# Shaping a nanobody against a bacterial methyltransferase domain

The starting design is a 125-residue nanobody modelled against the DNA-binding domain of a bacterial 6-O-methylguanine DNA methyltransferase.

Target sequence: MRMPENFDAEVYAVVAEIPAGRVVSYKQIARLVGMPDHARRVGRALAEAPAGLPCHRVVNSAGRTVPGWTRQRELLEAEGVRFKTNGCADLARCGWMEIR

Starting nanobody, numbered sequentially along the chain: EVQLVESGGGLVQAGGSLRLFCAASGFPRGPKFMAWLRQAPGKRREWVAYIILDTPTYYADSVRDRFTISRDNAKNTVSLQMNSLKPEDTAIYFCAASRITADSDGNSLRLKRHWGQGTQVTVSS

Predicted starting complex, target first:
């Protein structure tokens, strides 16, 4: 018996698991839901995400936060995420290690 | 081992109420995403409701304002309060939860969904 496909719900389920102090990329989420070429679709799902989901923990593959969302960096820094001098989150130090 | 066990199904007259329960075990720190789905005879399985963390996030249009999903994080349970039941709500109701775990090849991680056996709800007209 198979569960109906719902890409957005799967994205939200992954994001809900991201620990405080860690970050993941859109590409990593796409891989985790079995759609590795669909990172843009992950971004669209997160734009519609429910309140309370830790979407601030999602960055691009370079560690870049969402343009124009200045509070994202503040939320991440409050959780202990380190940022590099180029303004990107330090994925090497703060990436979610279990999903590499 | 992950296990999901549904309970609370039964026969109820139209207009009545029923409360389903799902107990989850085998999730470190408890599952973050929990859901109810249902499958009526001859129909595809459909999402009924899901809750992410402490926030009810989705209800199918056919159940909105009649059903309420909630969770008890201390017991790792989710429940579905079903009010104003209609004959079209007759279905097997399944609890689901998701966990990131190793894929079948052992080398990669994937989101895995887990299901219970289901509990029958029958609404007589």
């Amino acid at each position: 018996m198979r569960m109906p496909e719902n890409f957005d719900a799967e994205v939200y389920a992954v994001v809900a698991e991201i620990p405080a102090g860690r970050v993941v990329s859109y590409k990593q989420i796409a891989r985790l839901v079995g759609m590795p070429d669909h990172a843009r679709r992950v971004g669209r799902a997160l734009a519609e995400a429910p309140a309370g989901l830790p979407c601030h923990r999602v960055v691009n593959s370079a560690g870049r936060t969402v343009p124009g969302w200045t509070r994202q960096r503040e939320l991440l820094e409050a959780e202990g995420v380190r940022f590099k001098t180029n303004g990107c989150a330090d994925l090497a130090r703060c990436g979610w290690m279990e999903i590499r | 081992e992950v296990q999901l066990v549904e309970s609370g199904g039964g026969l109820v007259q139209a207009g009545g109420s029923l409360r389903l329960f799902c107990a989850a075990s085998g999730f470190p720190r408890g599952p973050k995403f929990m859901a109810w789905l249902r499958q009526a005879p001859g129909k595809r399985r459909e999402w009924v409701a899901y809750i992410i963390l402490d926030t009810p996030t989705y209800y199918a249009d056919s159940v909105r304002d009649r059903f309420t999903i909630s969770r008890d994080n201390a017991k790792n349970t989710v429940s579905l309060q079903m009010n104003s039941l209609k004959p079209e709500d007759t279905a097997i109701y399944f609890c689901a939860a998701s966990r990131i775990t190793a894929d079948s090849d052992g080398n990669s991680l994937r989101l895995k969904r887990h299901w219970g056996q289901g509990t029958q709800v029958t609404v007589s007209s």

The binder's framework residues Leu37, Arg45, Trp47, Phe94 and Trp115 gather around the target's N-terminal loop. All three binding loops (CDR1, CDR2 and CDR3) meet the target helix carrying Ala9 to Glu17, and CDR3 also reaches the target's C-terminal tail.

All structures and binding effects here are computed, and confirming them would take experiments. Each mutant is compared with the parent sequence, the best design so far, and its mutations carry forward only if it becomes the new parent.

## 1. Y50P

Problem: Is it true that Y50P would leave binding unaffected?

Solution: No, predicted binding drops sharply. Tyr50 in CDR2 rests against target Ala9, whereas the proline mutant cannot be placed reliably on the target. Proline removes both the aromatic ring and a backbone hydrogen-bond donor, so it may disturb the strand as well as the contact.

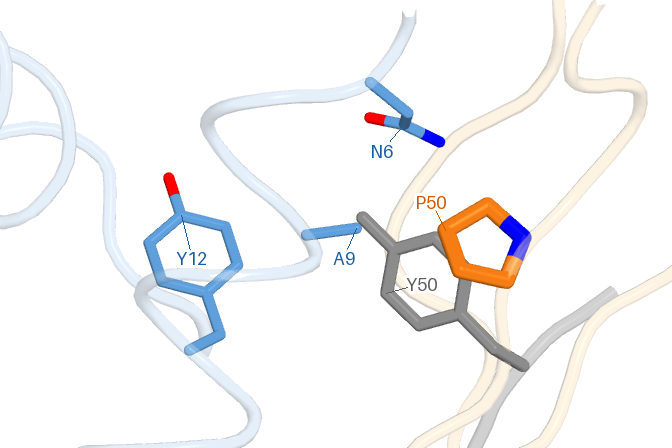
Y50P near target Asn6, Ala9 and Tyr12, with the old side chain gray, the new one orange and target residues blue. The close-ups each come from a single predicted structure, whose polar contacts are dashed; the text counts only contacts that most of the models share.

## 2. T55G and P56A

Problem: What effect do T55G and P56A have on affinity?

Solution: Predicted affinity decreases. In CDR2, Gly55 loses threonine's faint touch on target Ala51, and Ala56 takes over target Pro50 from binder Thr57. Both mutations free the backbone, which may make the loop costlier to hold in place.

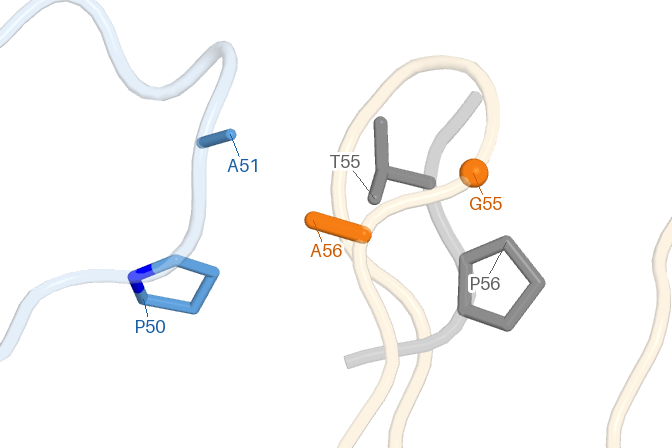
T55G and P56A beside target Pro50 and Ala51.

## 3. S98F

Problem: Does binding get worse or better with S98F?

Solution: Better, by prediction, and this becomes the parent sequence. Ser98 in CDR3 only grazes target Ala13 and Glu17, while phenylalanine lies against target Met3, Glu10 and Ala13. The larger nonpolar side chain probably fills space that serine leaves open beside the helix.

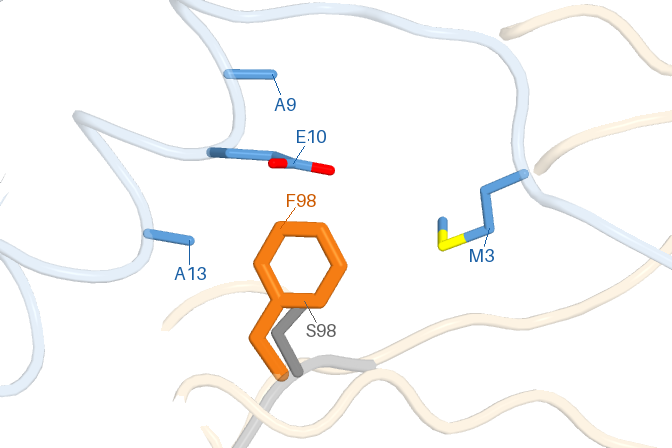
S98F with target Met3, Ala9, Glu10 and Ala13.

## 4. S108H

Problem: Would S108H leave binding unaffected?

Solution: Yes, predicted binding is essentially unaffected, so the parent stays. Ser108 in CDR3 has no stable partner, and histidine merely brushes target Arg31 and Met97, apparently too lightly to matter.

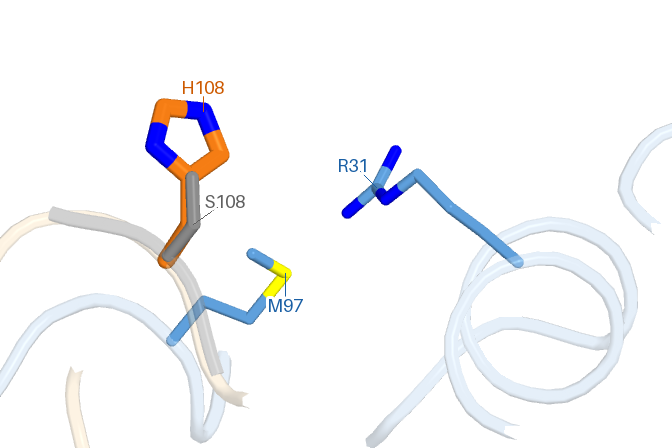
S108H near target Arg31 and Met97.

## 5. T57I, F98K and L109W

Problem: How do T57I, F98K and L109W affect affinity?

Solution: Predicted affinity decreases greatly. Binder Lys98 forms a salt bridge with target Glu10 but gives up target Met3. Ile57 in CDR2 keeps target Pro50, while CDR3 position 109 shifts from target Trp96 and Met97 to Glu98 and Ile99. Partly burying lysine's charge may cost more than the bridge repays, though no single mutation is isolated.

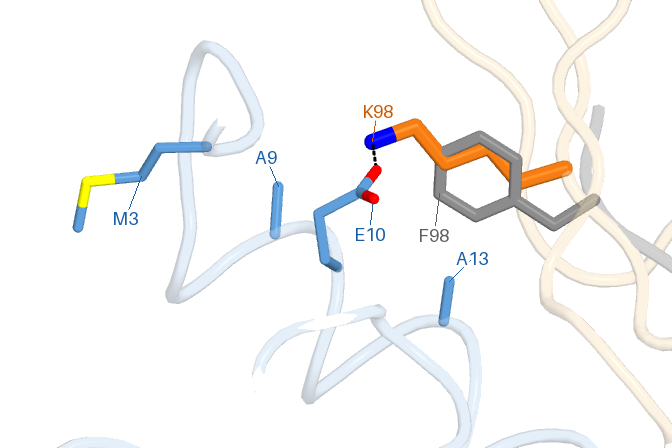
F98K with target Met3, Ala9, Glu10 and Ala13.

## 6. F33V, F98L and S108H

Problem: Is binding worse or better with F33V, F98L and S108H?

Solution: Better, the prediction says, and all three enter the parent sequence. Val33 in CDR1 keeps target Ala13 but releases Ala9, which binder Leu98 now covers along with target Glu10 and Ala13. Binder His108 reaches target Arg100. Since S108H alone is neutral, the gain plausibly reflects two smaller nonpolar side chains fitting the helix together.

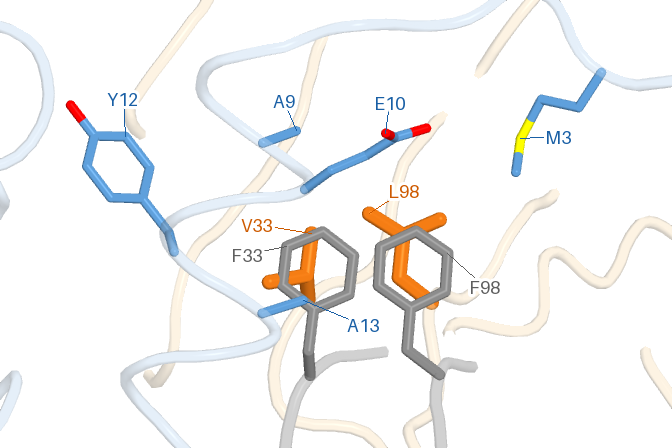
F33V and F98L with target Met3, Ala9, Glu10, Tyr12 and Ala13.

## 7. K32W, T57F, L109N and L111N

Problem: Is it true that K32W, T57F, L109N and L111N would leave binding unchanged?

Solution: No, predicted binding falls steeply, and no dependable bound arrangement emerges. In the parent, binder Lys32 pairs with target Glu17, and binder Thr57 meets target Pro50. The CDR3 leucines cover the target's tail and Glu10. Polar asparagines may spoil that packing, or the new aromatic rings may crowd the interface.

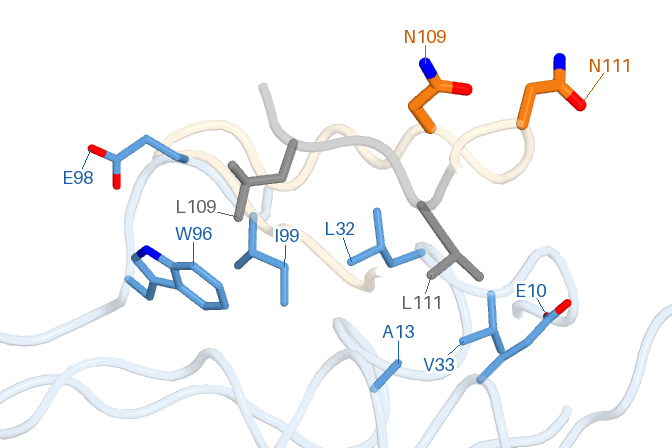
L109N and L111N laid onto the parent's pose, near target Glu10, Leu32, Trp96 and Ile99.

## 8. K32P and R99N

Problem: What do K32P and R99N do to affinity?

Solution: Predicted affinity increases, and both join the parent sequence. In CDR1, Pro32 trades lysine's salt bridge for packing against target Ala13, Ala16 and Glu17. In CDR3, Asn99 skims target Glu17, where arginine had no lasting contact. A compact ring may suit this alanine-rich helix face, but either mutation could be responsible.

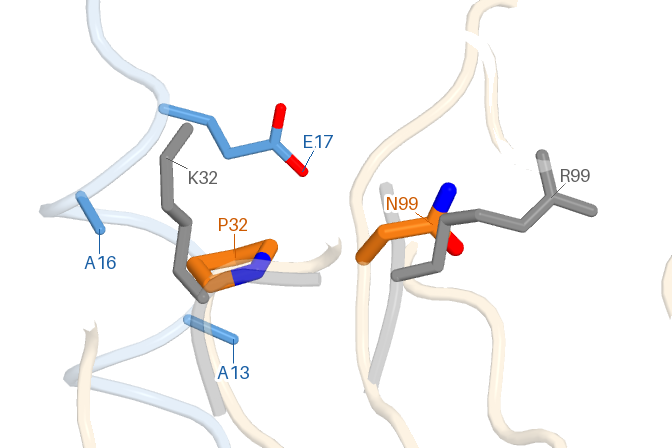
K32P and R99N beside target Ala13, Ala16 and Glu17.

## 9. P32K, T55G and T101V

Problem: Does binding get worse or better with P32K, T55G and T101V?

Solution: Worse, by prediction. Restoring binder Lys32 loses target Ala13, and binder Gly55 loses threonine's contact with target Pro50. CDR3 position 101 stays off the target either way. This fits a preference for proline at binder position 32, although T55G also appears in the weaker mutant 2.

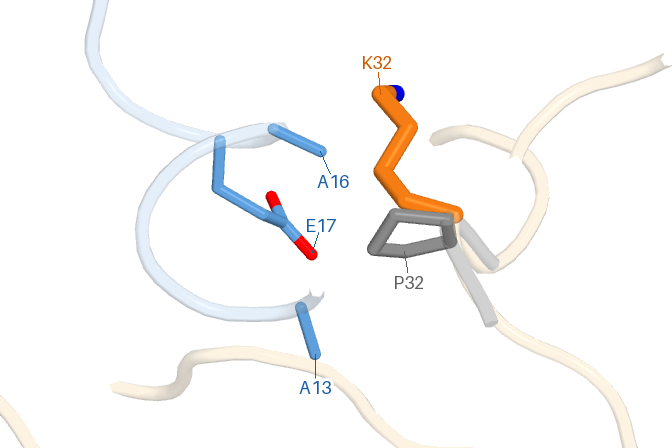
P32K beside target Ala13, Ala16 and Glu17.

## 10. I100F, R110K and L111Q

Problem: Would binding be unaffected by I100F, R110K and L111Q?

Solution: No, predicted binding drops a long way. In CDR3, Phe100 keeps target Val14 and gains Ala13 and Leu32, but loses target Trp96 and the backbone hydrogen bond to Glu17. Binder Gln111 loses target Val33, and binder Lys110 loses a glancing contact with target Leu32. The bulky ring may displace the loop, while glutamine offers less nonpolar surface.

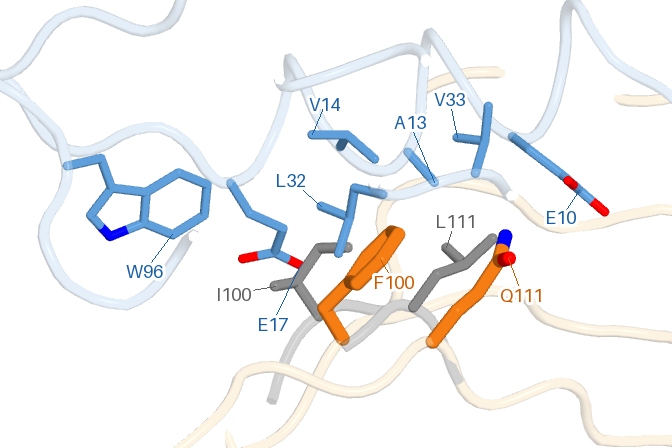
I100F and L111Q among target Glu10, Val14, Glu17, Val33 and Trp96.

## 11. D54N and R110K

Problem: How does affinity respond to D54N and R110K?

Solution: There is no discernible predicted effect, and neither is kept. CDR2 position 54 has no stable contact before or after, and binder Lys110 grazes target Leu32 as arginine does. This suggests that mutant 10 suffers mainly from I100F, L111Q or both.

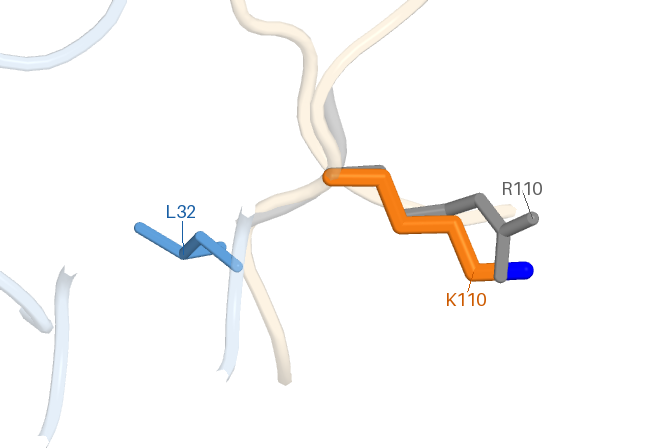
R110K near target Leu32.

## 12. A102R and N107L

Problem: Is binding worse or better with A102R and N107L?

Solution: Most likely neither, according to the prediction, so the parent stays. In CDR3, Arg102 touches target Met97 more lightly than alanine does, and position 107 only skims target Met97 and Glu98 with either side chain. Both positions seem peripheral.

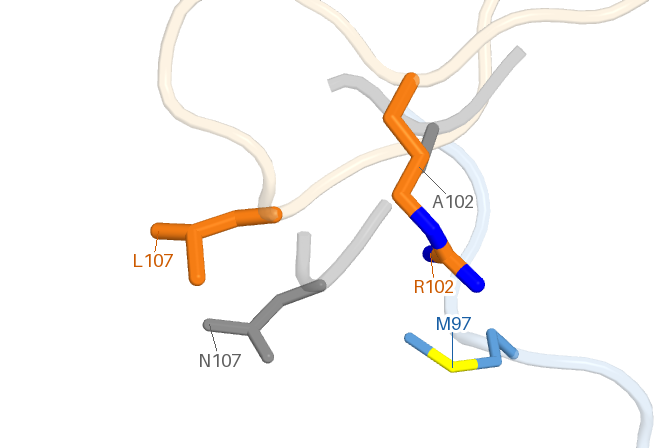
A102R and N107L near target Met97.

## 13. I52L, I100V, A102R and N107L

Problem: Is it true that I52L, I100V, A102R and N107L would leave binding unaffected?

Solution: No, predicted binding rises, and all four enter the parent sequence. Leu52 in CDR2 retains target Tyr12, Pro50 and Leu53, while Val100 in CDR3 retains target Val14, Glu17 and Trp96. The other two mutations are neutral together in mutant 12, which points to I52L, I100V or both. The contacts do not explain the gain.

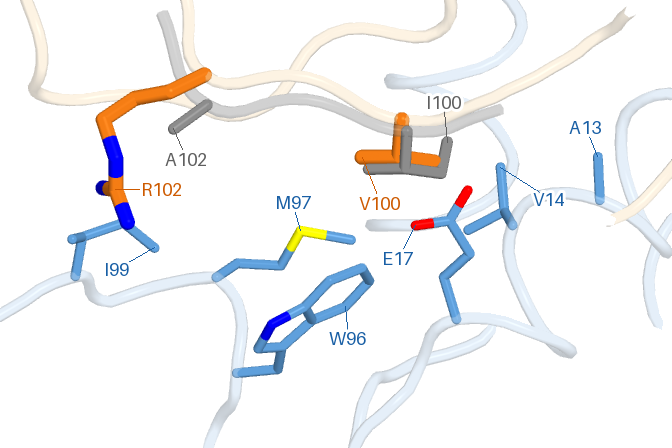
I100V and A102R with target Val14, Glu17, Trp96, Met97 and Ile99.

## 14. L52W, V100N and L111F

Problem: What effect do L52W, V100N and L111F have on affinity?

Solution: Predicted affinity decreases sharply. Binder Trp52 exchanges target Tyr12 for Ala16, and binder Phe111 exchanges target Val33 for Ala13, Val14 and Leu32. Binder Asn100 adds a hydrogen bond to target Glu17 but loses target Trp96. The new contacts may not compensate for oversized rings or a polar group in a largely nonpolar site.

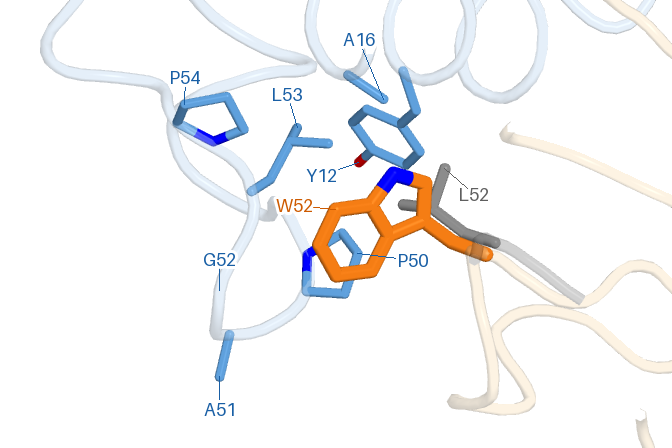
L52W among target Tyr12, Ala16, Pro50 and Leu53.

## 15. Y50W, T57S and L98G

Problem: Does binding get worse or better with Y50W, T57S and L98G?

Solution: Much worse, by prediction. Binder Gly98 abandons leucine's contacts with target Met3, Ala9, Glu10 and Ala13, and binder Ser57 scarcely reaches target Pro50. Binder Trp50 adds contacts with target Glu5 and Asp8, but framework Trp47 loses its hydrogen bond to target Pro4. A cavity left by glycine is one plausible cause.

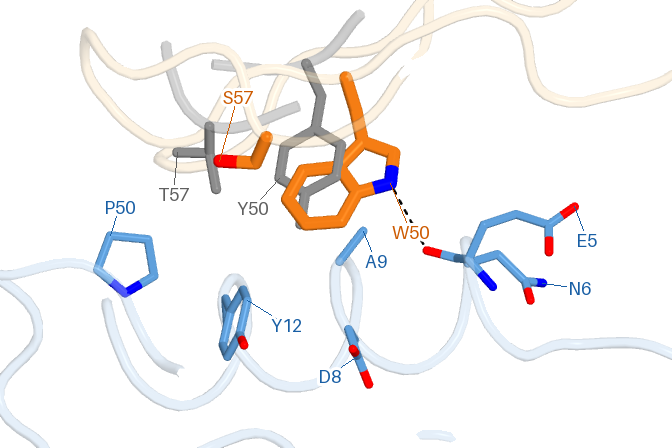
Y50W and T57S with target Glu5, Asp8, Ala9, Tyr12 and Pro50.

## 16. T57I, L98I and V100S

Problem: Would T57I, L98I and V100S leave binding unchanged?

Solution: No, predicted binding drops. Binder Ile57 still meets target Pro50, but binder Ile98 keeps only target Ala13. Binder Ser100 hydrogen-bonds to target Glu17 while losing Val14 and Trp96. Reduced nonpolar packing in CDR3 is a likely reason, with isoleucine's earlier branch perhaps fitting less well than leucine's.

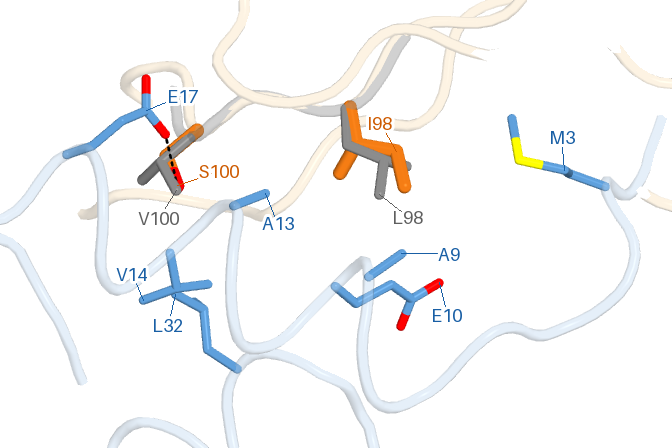
L98I and V100S with target Met3, Ala9, Ala13, Val14 and Glu17.

## 17. R102I

Problem: How does R102I affect affinity?

Solution: No discernible effect is predicted, so the parent stays. Arg102 in CDR3 only brushes target Ile99, and isoleucine finds no stable partner, consistent with a tolerant position at the rim.

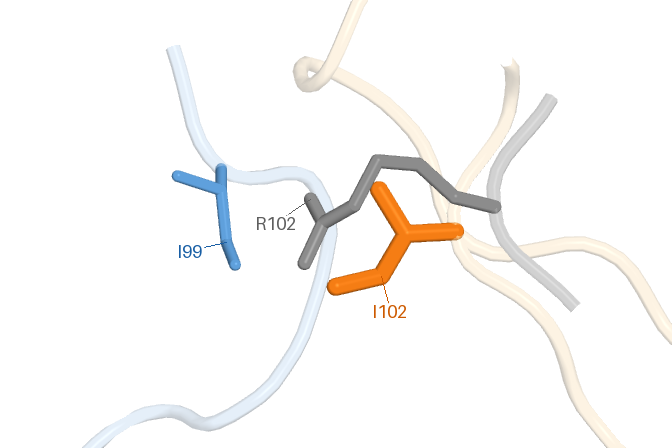
R102I near target Ile99.

## What this target wants

The best design is mutant 13, predicted to bind far better than the start. It carries K32P, F33V, I52L, S98L, R99N, I100V, A102R, N107L and S108H.

Final sequence: EVQLVESGGGLVQAGGSLRLFCAASGFPRGPPVMAWLRQAPGKRREWVAYILLDTPTYYADSVRDRFTISRDNAKNTVSLQMNSLKPEDTAIYFCAALNVTRDSDGLHLRLKRHWGQGTQVTVSS

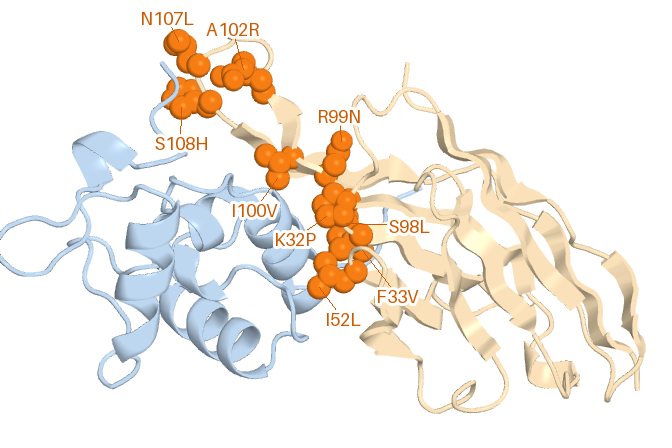
The final complex, with the target pale blue, the binder pale orange and side chains that differ from the start as orange spheres.

The predictions favor mostly compact, nonpolar side chains along the target helix from Ala9 to Glu17. Binder position 98 gives the clearest evidence, preferring phenylalanine to serine and holding leucine in the best design. Combined mutations support binder Pro32 and Val33 over the helix's alanines, binder Leu52 against target Tyr12, and binder Val100 against target Val14 and Trp96.

The favored design also retains binder Tyr50, Thr57, Leu109 and Leu111, the salt bridge from binder Arg113 to target Glu10, and the framework's grip on the N-terminal loop. Binder positions 54, 102, 107, 108 and 110 appear to tolerate the changes tried.

The predictions disfavor proline at binder position 50. They also disfavor combinations with glycine at 55, with lysine, glycine or isoleucine at 98, with large rings at 52, 100 or 111, or with polar side chains at 100, 109 or 111. An added salt bridge or hydrogen bond does not rescue predicted binding in the mutants that give up this packing.